User: The target is an anti-sigma regulatory factor, a serine/threonine protein kinase from Promicromonosporaceae.

Target sequence: MIVRRELDAAPSAVDEVLELVDGLTAGLGETVAFDLRLACEEIFVNIVSYAYPGGTGRASLTWEHDPVARRVTVTFEDSGIPFNPLDQPAPDLGVPIAEREIGGLGIVMARQRVDEMRYERAHGRNVLTLVKECRA

Starting nanobody, numbered sequentially: QVKLQQSGGGLVQPGGSLRLSCAASESVIRGSVVGWYRQAPGNQRELVATISYRGFPFYADSVKGRFTISRDNAKNTVYLQMNNLEPGDTAVYYCNLLIAVSPYDPAEYWGQGTQVTVSS

Predicted starting complex, target first:
């Protein structure tokens, strides 16, 4: 099953992404649903925040569920400036947790909850792909 | 080391309400994904509700419409408001905090557990 959605790269579209993911993860188990939801939130908010500085733009989400392989693949694309959220600088770990800049670490949490996450810049687009194995 | 202190459990009749609290020993709730899990005797621990550091809640199907997760970053505390409780909600409830402590390694912290018992 493949589902594709076009979205405004805007804060107002975050709820739309989360509602879509909630519908698409129905029946996959609460842990799988939570993990995919967290990852999609982080990826999409990164697009909203960084892809179109000083402007607006579009993003797409492609959802692929292979029930035989028991795998979900989610692909986000945008036409903004090159930005790889997986390759961002580490936070300053010499600062106590309470004082650290938090916004750059959400993708770290998301990355650990999915089985694969990869970035590519291709044909003028940022392409970020995640893979989650679904247990029976 | 972050420590999570839970409170607010107890015995309640079906249809009743309870509010669970979980306070962190450090000001870390703002930057964390926080949640509540529960474990009934003989069962695996199951997710109940989470809230992202941006404030987006997630609920297990069994509690939607009855439970509300919230947080107070100024008090460094997360809450679970549980309404219209049913006997099937009887469990030990654990708060959970997920935060990245490095670019490669999230840290996960658990509260001590709070018993909730729903019985007539």
């Amino acid at each position: 099953m493949i589902v594709r959605r076009e979205l405004d790269a805007a804060p107002s579209a975050v709820d739309e992404v989360l509602e879509l993911v909630d519908g698409l993860t129905a029946g996959l188990g609460e842990t799988v649903a939570f993990d995919l939801r967290l990852a999609c939130e982080e990826i999409f908010v990164n697009i909203v925040s960084y892809a179109y500085p000083g402007g607006t733009g579009r993003a797409s989400l492609t959802w692929e569920h292979d029930p035989v392989a028991r795998r979900v693949t989610v692909t986000f694309e945008d036409s903004g400036i090159p930005f790889n959220p997986l390759d961002q600088p580490a936070p300053d770990l010499g600062v106590p947790i309470a004082e650290r800049e938090i916004g750059g670490l959400g993708i770290v949490m998301a990355r650990q909850r999915v089985d694969e996450m990869r970035y590519e810049r291709a044909h003028g687009r940022n392409v970020l792909t995640l893979v989650k194995e679904c247990r029976a | 080391q972050v420590k999570l202190q839970q409170s607010g459990g107890g015995l309640v009749q079906p249809g009743g309400s309870l509010r669970l609290s979980c306070a962190a020993s450090e000001s870390v709730i703002r930057g964390s994904v926080v949640g509540w899990y529960r474990q009934a005797p003989g069962n695996q621990r199951e997710l109940v509700a989470t809230i992202s550091y941006r404030g987006f809640p997630f609920y297990a199907d069994s509690v939607k419409g009855r439970f509300t997760i919230s947080r107070d970053n100024a008090k460094n505390t997360v809450y679970l408001q549980m309404n219209n409780l049913e006997p099937g909600d009887t469990a030990v409830y654990y708060c959970n905090l997920l935060i990245a402590v490095s670019p490669y390694d999230p840290a996960e912290y658990w509260g001590q557990g709070t018993q909730v018992t729903v019985s007539s």

All structures and binding outcomes here are computed predictions, not measurements.

Might the nanobody mutant R54S+P57G+P106T be expected to bind more poorly?

Model: Yes, poorer binding is expected. Binder R54 gives up its salt bridges to target E41 and E42, and position 57 loses its backbone hydrogen bond to target R37. T106 adds contact with target M109, apparently too little to compensate, though no single mutation can be blamed.

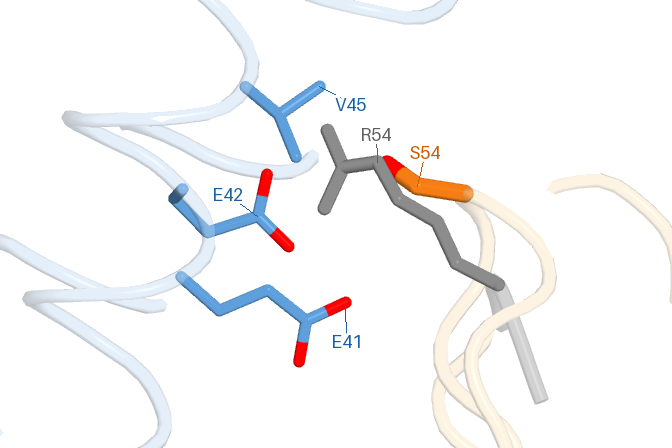
R54S beside target E41, E42 and V45, with the old side chain gray, the new one orange and target residues blue. Here and below, any dashes link polar atoms that lie close in one sampled model; only those that persist from model to model count as bonds in the text.

User: Suppose someone swaps in V28I+R54L+P57Y. Is that an upgrade?

Model: No, a large predicted downgrade. In the parent, V28 touches target I97, R54 pairs with target E41 and E42, and P57 bonds to target R37. The mutant cannot be placed reliably on the target, so its contacts offer no explanation.

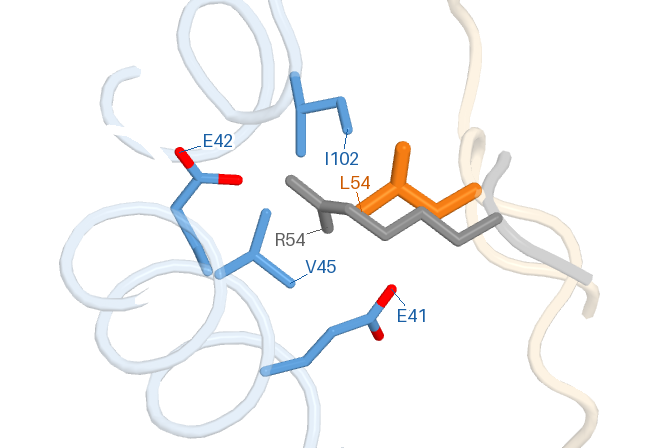
R54L with target E41, E42, V45 and I102.

User: Does S27T+V101S+D105N cost us anything?

Model: Yes, some predicted binding is lost. These positions only graze the target before and after. Elsewhere, binder Y53 loses target M109 while binder A100 gains it, shifts that do not clearly explain the decline.

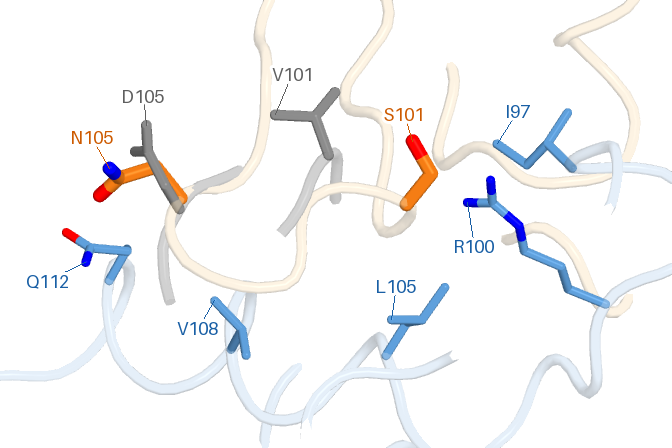
V101S and D105N near target I97, R100, V108 and Q112, with the parent overlaid on the mutant's pose.

User: Might V33Y weaken binding?

Model: No, it is predicted to bind better, and it becomes the parent. Like valine, the tyrosine rests against target F34 and M109, but it also reaches L38 and hydrogen bonds to E42. The larger ring probably fills this mostly hydrophobic patch more completely.

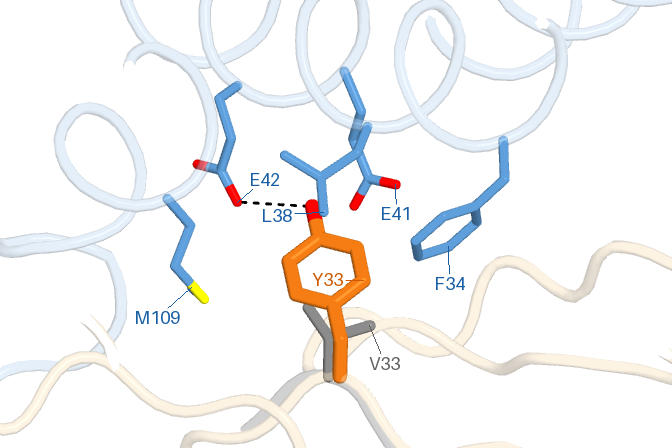
V33Y among target F34, L38, E42 and M109.

User: Would swapping in A100E be an upgrade?

Model: No, the modelled downgrade is large. Both side chains lie against target L105 and V108, so the partners alone do not explain it. A likely cause is the cost of pressing a charged carboxylate against a nonpolar surface.

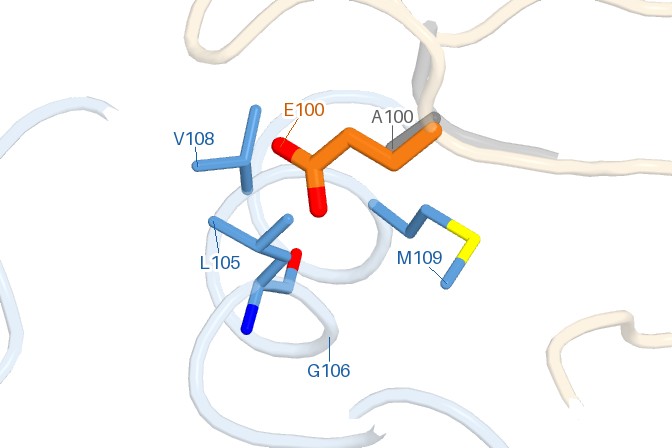
A100E beside target L105, V108 and M109.

User: Is there a price for Y104V?

Model: No, predicted binding holds about level, and the parent stays. Binder Y104 only brushes target V108, while V104 makes a backbone hydrogen bond to target Q112. The aromatic ring seems to contribute little here.

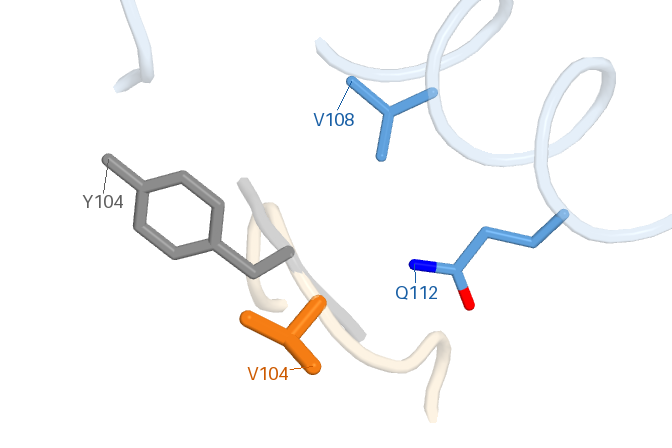
Y104V near target V108 and Q112.

User: Should we expect S52R+F56M+L98R to bind more poorly?

Model: Yes, far poorer binding is expected, and no trustworthy bound arrangement emerges. The parent's S52 hydrogen bonds to target E41, its F56 covers target V14, D15, L18 and E41, and its L98 meets target M109 and R113. Arginine might crowd position 52 or repel target R113 from position 98, but these effects cannot be separated.

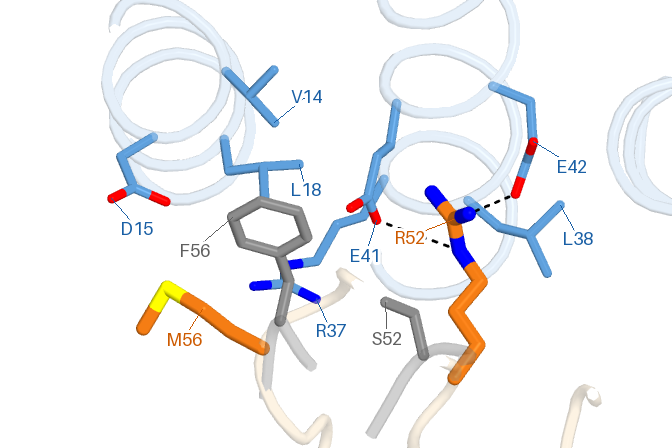
F56M and S52R near target V14, D15, L18 and E41.

User: Suppose F56L goes in alone. Is that an improvement?

Model: No, a predicted step down. Leucine keeps target L18 and E41 but no longer reaches V14 or D15. The broad phenyl ring probably spans this helix face better.

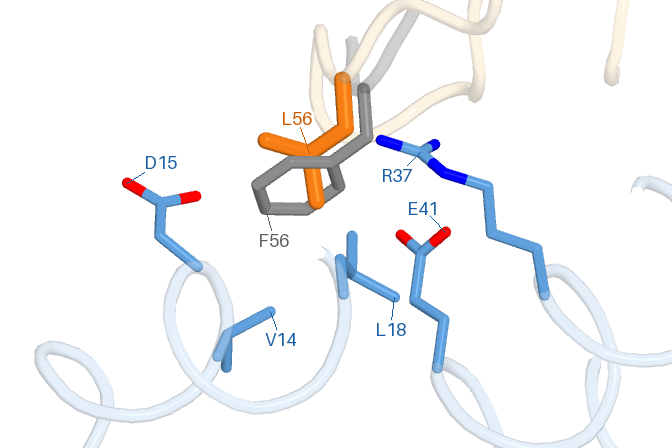
F56L with target V14, D15, L18 and E41.

User: Does Y33H cost any binding?

Model: No, computed binding is about the same, and the parent keeps Y33. Histidine retains target L38 and M109 while losing F34 and the hydrogen bond to E42. That suggests the bond is dispensable, and that reaching L38, as both rings do and valine does not, matters more.

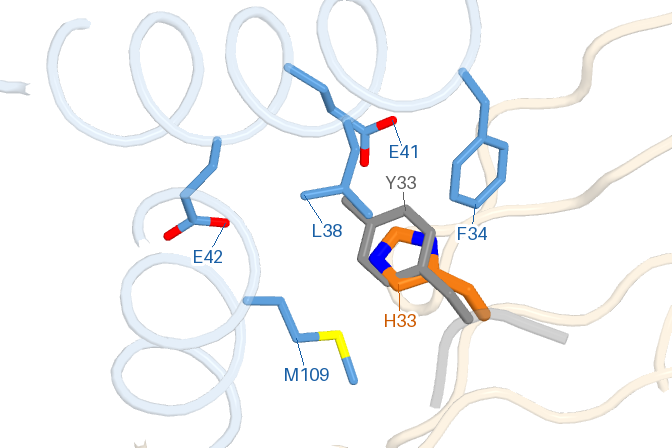
Y33H among target F34, L38, E42 and M109.

User: Might L98T be a poorer binder?

Model: Yes, weaker binding is predicted. Leucine touches target M109 and R113, whereas threonine reaches only M109. The shorter, more polar side chain probably covers this surface less well.

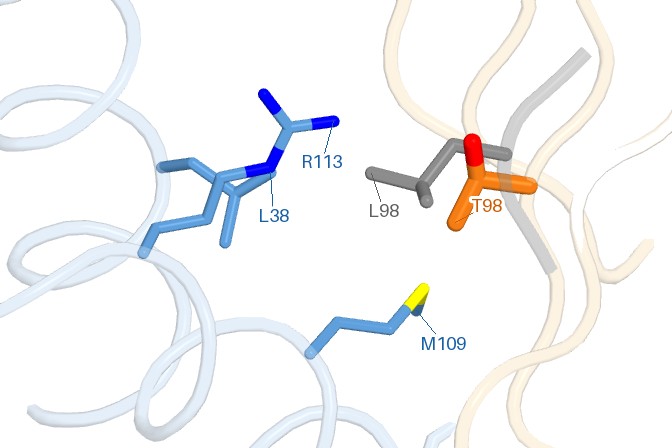
L98T beside target L38, M109 and R113.

User: Would L98P be an upgrade?

Model: No, a steep predicted downgrade. Proline hardly reaches target M109 and R113, and further along CDR3, binder A100 loses target L105 and binder P103 loses target A90. Its constrained backbone may distort the loop from its base.

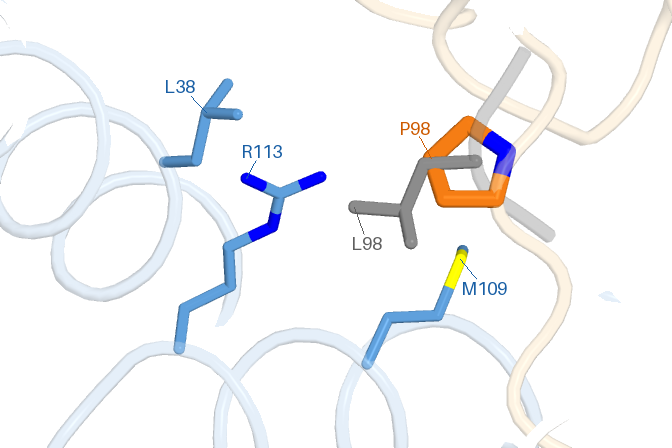
L98P beside target L38, M109 and R113.

User: Do we give up anything with G31N?

Model: No, it gains predicted binding and joins V33Y in the parent. Glycine has no consistent target contact, whereas asparagine hydrogen bonds to the backbone of target I97. That plausibly anchors CDR1, although contacts also shift elsewhere.

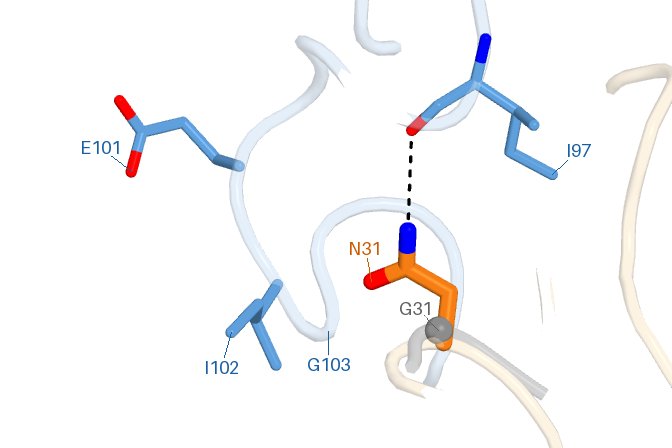
G31N near target I97, E101, I102 and G103.

User: Is Y33R+F58Y+I99M likely to bind more poorly?

Model: Yes, much poorer binding is expected. The parent's Y33 contacts target L38, E42 and M109, its F58 meets target D22 and R37, and its I99 touches target I97. The mutant's placement is too uncertain to compare. Arginine may suit the largely hydrophobic patch badly, but the other mutations could contribute.

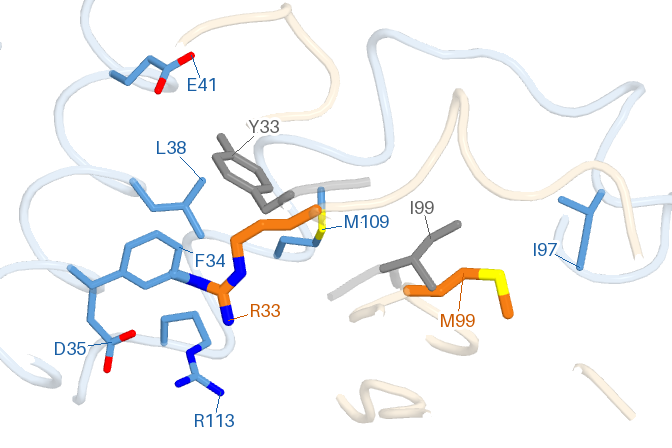
Y33R and I99M with target F34, L38, I97 and M109.

User: Suppose someone introduces R54Y+P57T+L98F. Is that a step up?

Model: Yes, a predicted upgrade, and all three are carried forward. Binder Y54 gives up the salt bridges but still lies against target E41, E42 and V45, hydrogen bonds to E42, and reaches I102 and G103. Binder T57 keeps the backbone bond to target R37. Binder F98 retains target M109 and R113, exchanging F34 for L38 and Q112. Broader aromatic packing may explain the gain, though no mutation is isolated.

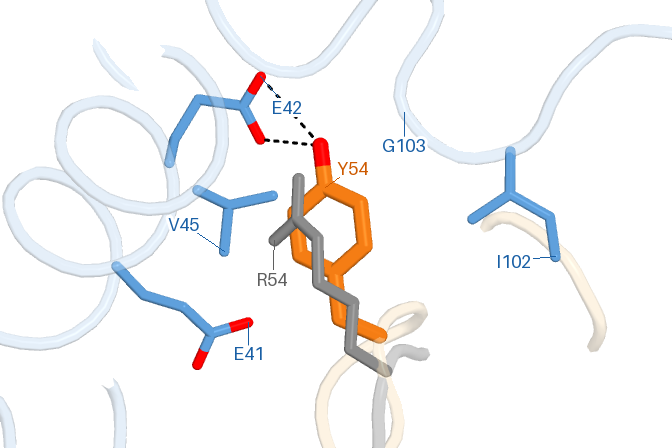
R54Y with target E41, E42, V45, I102 and G103.

User: Does N31R cost us anything?

Model: Yes, a great deal of predicted binding is lost. Arginine keeps the backbone bond to target I97 and adds others to A98 and R100, so its own contacts do not explain the drop. It may disturb its neighbours: binder R30 loses its bond to target R100, and binder Y53 and Y54 lose target G103.

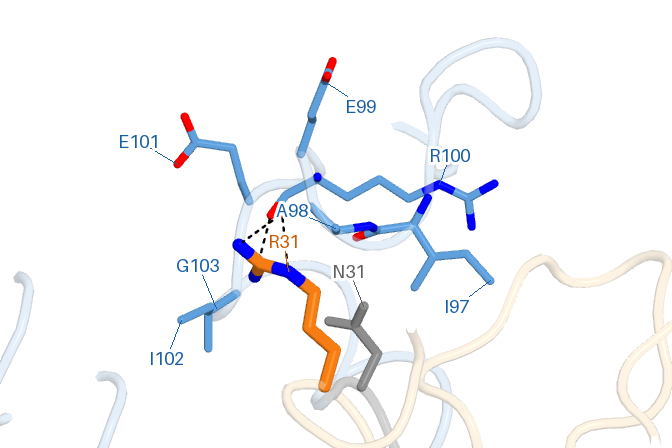
N31R near target I97, A98, R100 and I102.

User: Might F58W bind more poorly?

Model: No, similar binding is expected, so the parent keeps F58. Tryptophan stays against target R37 but loses D22, and its extra bulk appears to bring no benefit.

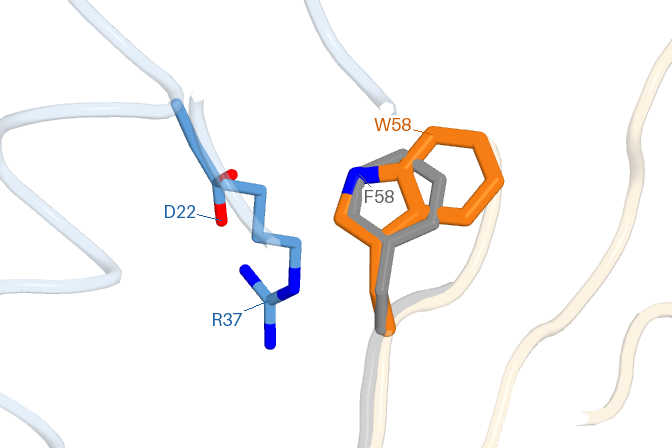
F58W beside target D22 and R37.

User: Which design comes out best, and what does this target want from a binder?

Model: The best carries G31N+V33Y+R54Y+P57T+L98F. It is predicted to bind far better than the starting nanobody, with a confidently modelled interface.

Its sequence: QVKLQQSGGGLVQPGGSLRLSCAASESVIRNSYVGWYRQAPGNQRELVATISYYGFTFYADSVKGRFTISRDNAKNTVYLQMNNLEPGDTAVYYCNLFIAVSPYDPAEYWGQGTQVTVSS

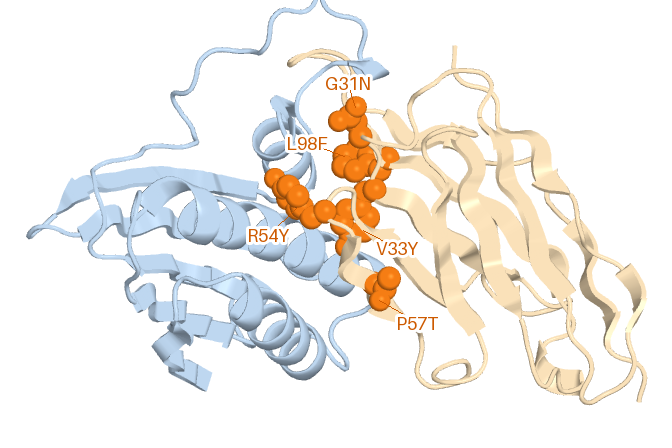
The whole final complex, with the target pale blue, the binder pale orange and side chains that differ from the start as orange spheres.

The predictions favor broad rings against the target's helices. Binder position 33 does well with tyrosine or histidine reaching target L38, and position 56 prefers phenylalanine to leucine over target V14 and L18. Position 98 suits a sizeable hydrophobic residue, leucine or phenylalanine, beside target M109 and R113, while position 58 accepts phenylalanine or tryptophan against target R37.

In the favored design, neutral hydrogen bond donors serve the target's acidic E41 and E42 through binder S52, Y53 and Y54, so a positive charge at 54 appears unnecessary, although Y54 is seen only together with T57 and F98. Asparagine at binder position 31 suits the backbone of target I97, and alanine at 100 fits against target L105.

The predictions argue against glutamate at binder position 100, threonine or proline at 98, and arginine at 31, where extra hydrogen bonds accompany a much worse design. Arginine at 33, 52 or 98 also warrants caution, though that evidence comes only from combined mutations.